Student: How can a nanobody grip a site made largely of beta strands, where acidic side chains that need water or polar partners lie among small hydrophobic ones? The target is a DUF2283 domain-containing protein from Methanosarcinaceae.

Target sequence: MVQKVISRKGDTSDYDMENDSFFAYSSKMKYKSSIDINGIILDVAEDNSIMGVEILDVSNRLGVSKFDMKNYKSLEMTVDISENVIEVEITFGILKRNRPIPHVVAATALNSMHLPEGSGSLAVVA

Starting nanobody: QLQLVESGGGLVQPGGSLRLSCEASGFTSKRPNIYWYRQAPGKQRELVAFILALGKTDYADSVKGRFTISRDNAKNTVYLQMNSLRPEDTAIYYCAKYGALLGEQVVYWGKGTPVTVSS

Tutor: We can test side chains by comparing each variant with the reference, the best design so far. All structures and binding effects here are computed and would need checking by experiment. Numbering is sequential along each chain and follows no antibody scheme.

Student: What does S29V do in the binder's CDR1?

Tutor: Predicted affinity is lower, so the starting design stays. Ser29 hydrogen-bonds to target Asp80, which valine's side chain cannot do. That may explain the loss, but the variant cannot be placed reliably on the target.

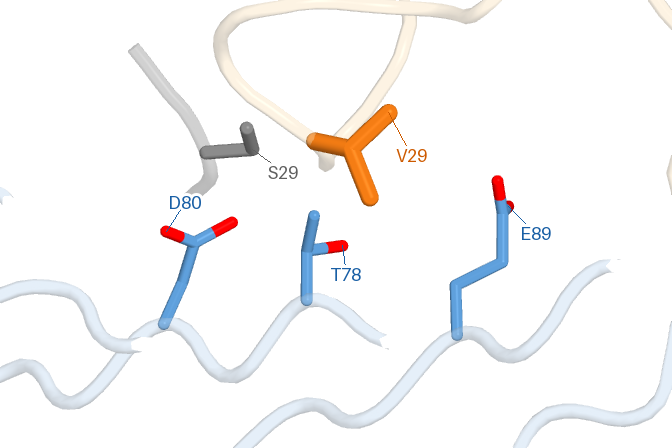
S29V near target Thr78, Asp80 and Glu89, with the old side chain gray, the new one orange and target residues blue. Here and below, any dashes link polar atoms that lie close in one sampled model; the text goes by what most predictions agree on, which may be fewer bonds.

Student: And T28I, next door?

Tutor: It is predicted to strengthen binding and becomes the reference. Thr28 touches target Asp80 and Glu87 and hydrogen-bonds to the latter. Ile28 gives up that bond and lies against Asp80, Ser82 and Val85, so added nonpolar contact seems to repay the loss. Binder Phe50 also gains contact with target Pro102.

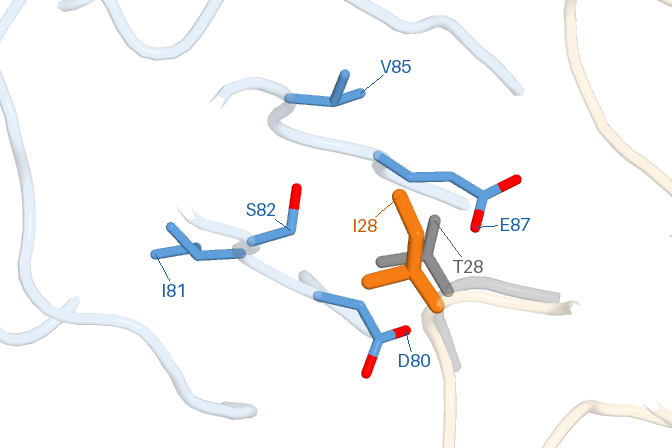
T28I beside target Asp80, Ser82, Val85 and Glu87.

Student: What about A100S, L102G and Q105L together in CDR3?

Tutor: The set is expected to enhance affinity, and all three carry forward. Binder Ala100 touches target Ala107; Ser100 also reaches Ala106 and hydrogen-bonds to the backbone and side chain of Thr108. Binder Leu102 has no stable partner, while Gly102 grazes target Asn38. Binder Leu105 trades glutamine's hydrogen bonds to the target backbone for packing along Val104, Val105 and Ala106. Binder Tyr35 loses contact with target Val104. We cannot credit any one change.

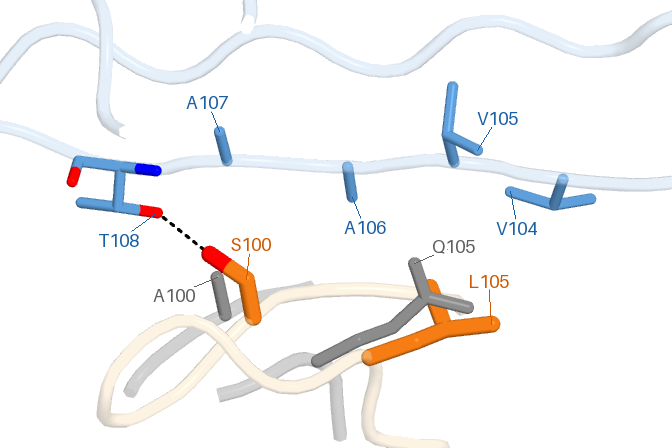
Q105L and A100S along the target stretch from Val104 to Thr108.

Student: How does L52G in CDR2 fare?

Tutor: Predicted affinity is far lower, so Leu52 stays. It rests against target Glu76 and Thr91, and glycine has no side chain to fill that space. The variant has no dependable binding arrangement, which suggests this packing helps seat the loop.

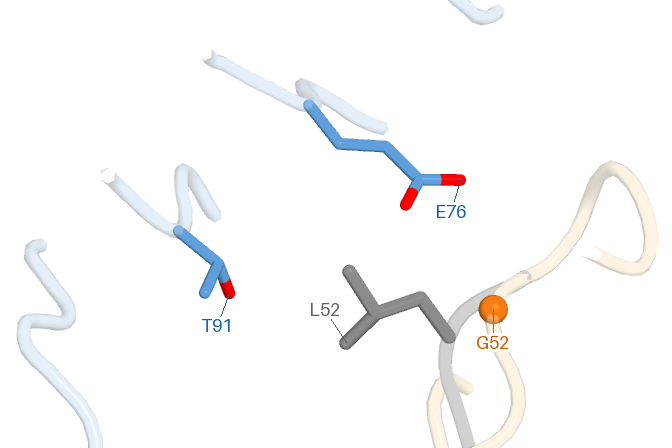
L52G with target Glu76 and Thr91.

Student: What happens with Y35M in CDR1?

Tutor: It is predicted to be very harmful and is dropped. Tyr35 hydrogen-bonds to target Thr91. Methionine lacks both the hydroxyl and the rigid ring that positions it. Either could matter, but the modelled complex is too uncertain to tell.

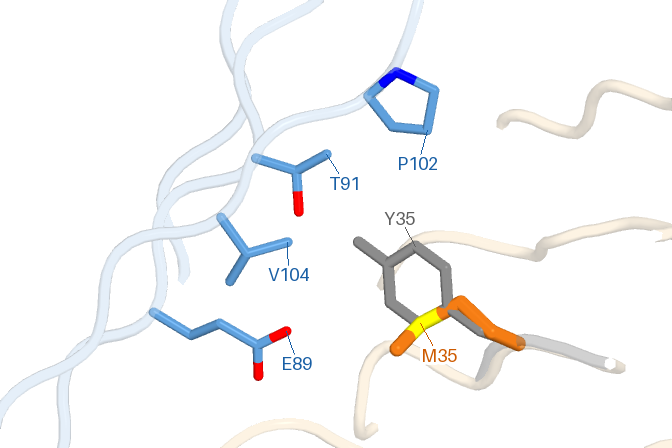
Y35M laid onto the reference's pose, near target Glu89, Thr91, Pro102 and Val104.

Student: And L54H in CDR2?

Tutor: This is expected to reduce affinity sharply, and the reference stands. Leu54 fits against target Glu76 and Ser121, while its backbone hydrogen-bonds to Glu76. A flat, polar histidine may fit poorly there, though no trustworthy placement emerges to show it.

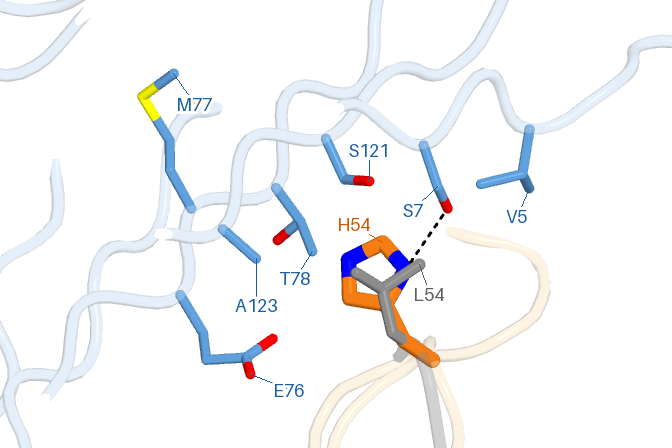
L54H among target residues including Ser7, Glu76, Ser121 and Ala123.

Student: What about L54I at the same position?

Tutor: Predicted affinity is again much lower, so leucine remains. Ile54 still touches target Glu76 but loses the backbone hydrogen bond and the Ser121 contact. A new salt bridge from binder Lys56 to Glu76 does not compensate. Isoleucine matches leucine in size but branches nearer the backbone, so shape appears to matter.

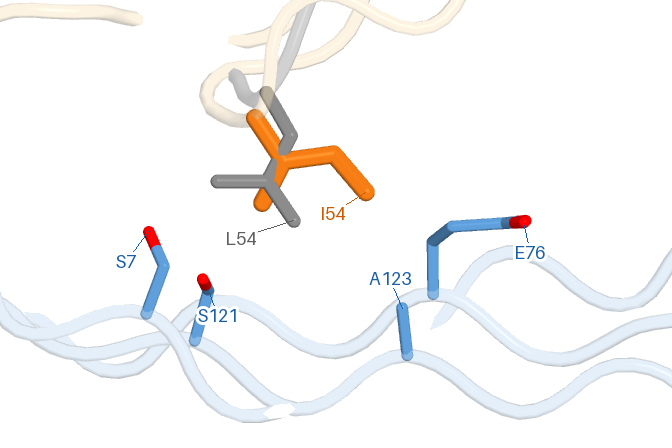
L54I with target Ser7, Glu76, Ser121 and Ala123.

Student: Suppose CDR3 takes S100D, G102Q and G103P.

Tutor: Together they are predicted to weaken binding greatly, and none is kept. In the reference, Ser100 bonds to target Thr108, and both glycines brush target Asn38. The variant cannot be positioned with confidence. Aspartate may bring charge into a snug spot, and replacing glycines restricts the loop, but these effects cannot be separated.

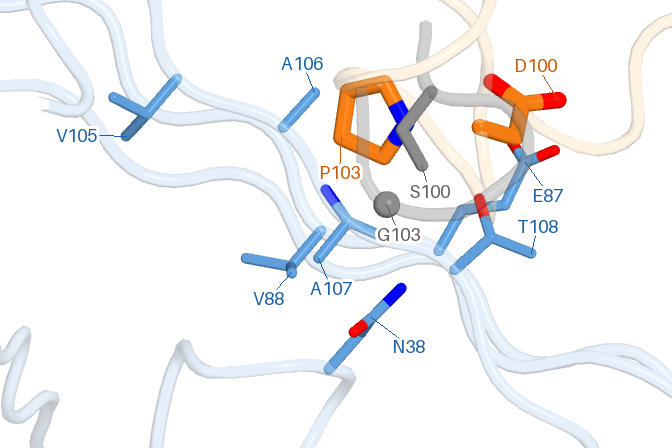
S100D and G103P laid onto the reference's pose, with target residues including Asn38, Glu87 and Thr108.

Student: What does L105V do in that loop?

Tutor: It gives far lower predicted affinity and is set aside. Binder Leu105 spans target Val104, Val105 and Ala106, whereas the replacement meets only Val105. Valine is probably too short to cover the patch.

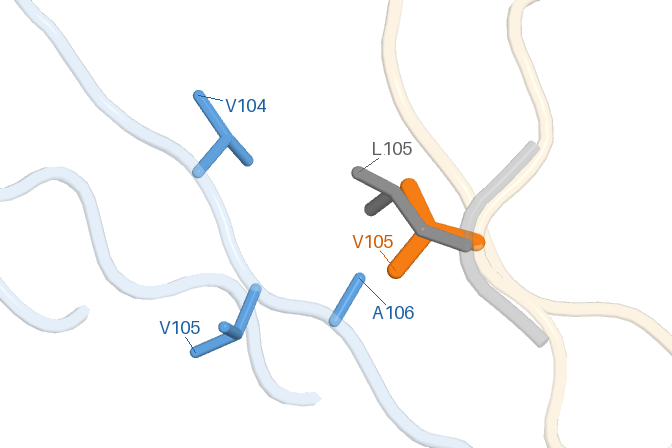
L105V opposite target Val104, Val105 and Ala106.

Student: And A53G in CDR2?

Tutor: That change is predicted to be very harmful, so Ala53 stays. Alanine touches target Thr78, and its backbone hydrogen-bonds to Glu76; glycine holds no lasting contact. Removing the methyl group may both cost packing and loosen the backbone.

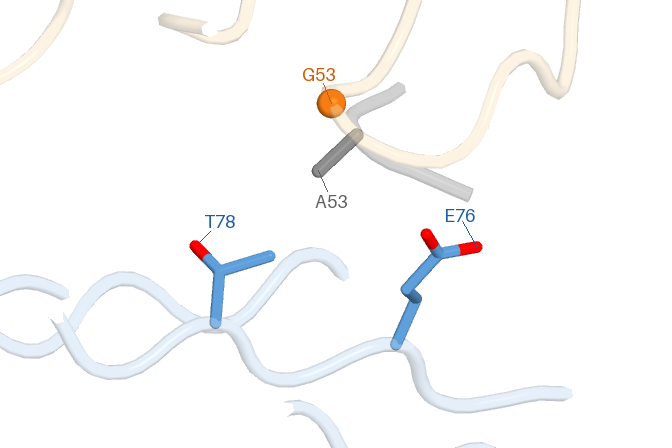
A53G beside target Glu76 and Thr78.

Student: How about K56S, also in CDR2?

Tutor: Predicted affinity is higher, making this the reference. Lys56 hydrogen-bonds to target Ser74, while Ser56 bonds to Glu76. A short hydroxyl side chain may be less costly to hold still than a flexible lysine, even beside an acid.

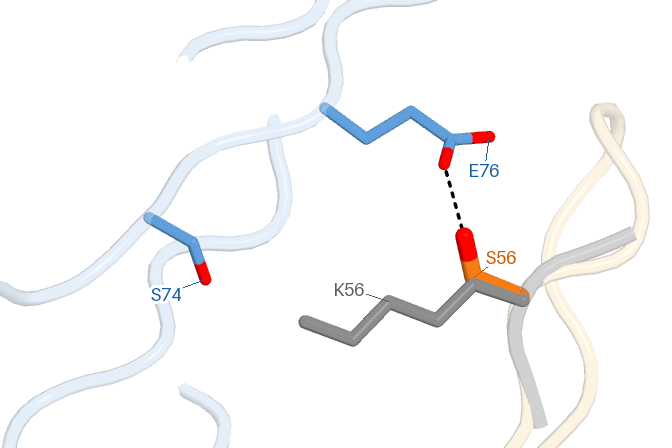
K56S with target Ser74 and Glu76.

Student: What comes of V106I in CDR3?

Tutor: It is predicted to be helpful and carries forward. Neither side chain has a steady target partner, so direct contact does not explain it. Elsewhere, binder Gly102 gains a backbone-to-backbone hydrogen bond with target Thr108, and the backbone of binder Gly103 bonds to target Arg61. Isoleucine may act by adjusting the loop's shape.

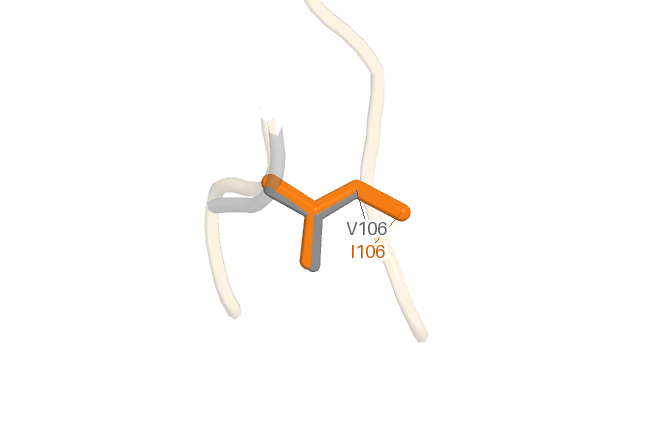
V106I, with no target residue close enough to be drawn.

Student: What does L54K do in CDR2?

Tutor: It is expected to reduce affinity greatly and is not kept. Leu54 now nestles against target Ser7, Glu76 and Ser121. Lysine only skims these and Ala123, and the backbone bond to Glu76 disappears. Binder Ser29 and Tyr35 gain contacts, but CDR3 loses hydrogen bonds to target Ala107, Thr108 and Arg61. As with histidine and isoleucine, leucine's particular fit seems to be missing.

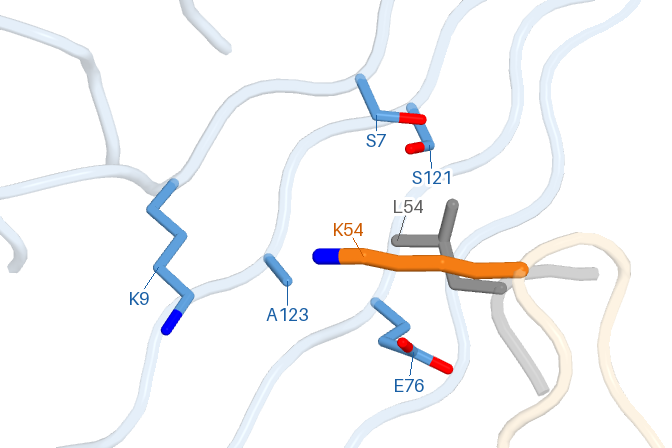
L54K near target Ser7, Lys9, Glu76, Ser121 and Ala123.

Student: And F50K?

Tutor: Predicted affinity is far lower, so Phe50 stays. Its ring lies against target Pro102, whereas lysine just brushes Thr91. Binder Tyr59 and Asp61 also lose their hydrogen bond and salt bridge to target Arg99. These losses apparently outweigh a gained bond from binder Ser29 to target Asp80 and the separation of binder Lys64 from the like-charged Arg99.

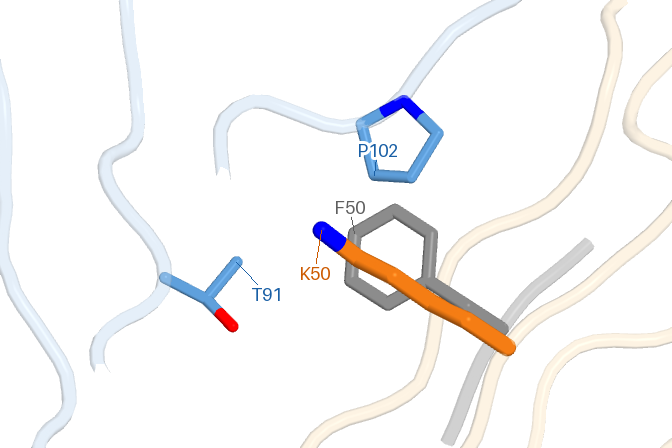
F50K with target Thr91 and Pro102.

Student: What about N33H in CDR1?

Tutor: It is predicted to weaken binding substantially, leaving the reference unchanged. Asn33 hydrogen-bonds to target Glu89. Histidine touches Glu76, Thr78 and Glu89 without making that bond, and CDR3 loses hydrogen bonds to target Ala107, Thr108 and Arg61. The bulkier ring may shift how the nanobody sits.

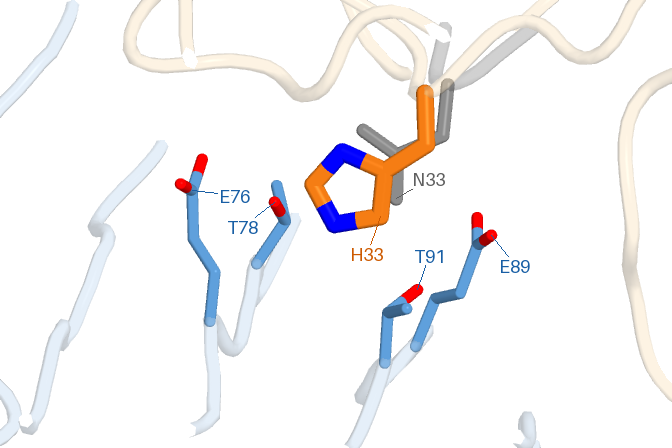
N33H among target Glu76, Thr78, Glu89 and Thr91.

Student: Which design is best overall?

Tutor: The one carrying T28I, K56S, A100S, L102G, Q105L and V106I. Its predicted affinity is far higher than the starting design's, and its interface is modelled with confidence.

Final sequence: QLQLVESGGGLVQPGGSLRLSCEASGFISKRPNIYWYRQAPGKQRELVAFILALGSTDYADSVKGRFTISRDNAKNTVYLQMNSLRPEDTAIYYCAKYGSLGGELIVYWGKGTPVTVSS

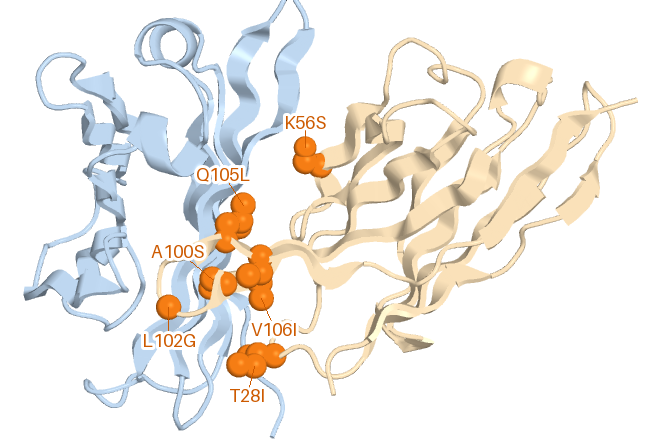
The whole final complex, with the target pale blue, the binder pale orange and side chains that differ from the start as orange spheres.

Student: So what does this target want from a binder?

Tutor: The predictions favor well-fitted nonpolar side chains on the binder: Ile28 by target Val85, Phe50 on Pro102, Leu52 against Glu76 and Thr91, Leu54 against Glu76 and Ser121, and Leu105 over Val104 and Val105.

They also favor precisely placed polar partners. Binder Asn33 and Lys97 pair with target Glu89, Tyr35 with Thr91, Ser100 with Thr108, and the backbone of Ala53 and Leu54 with Glu76. Binder glycines 102 and 103 offer backbone bonds, perhaps helped by Ile106. Serine is preferred to lysine at binder position 56, although its Glu76 bond does not persist in the final model.

The predictions argue against trimming binder positions 52, 53 or 105, replacing Leu54, swapping hydroxyl-bearing Ser29 or Tyr35 for nonpolar residues, or putting histidine at 33. Despite the site's acids, they also disfavor exchanging the packing at binder position 50 or 54 for lysine's positive charge.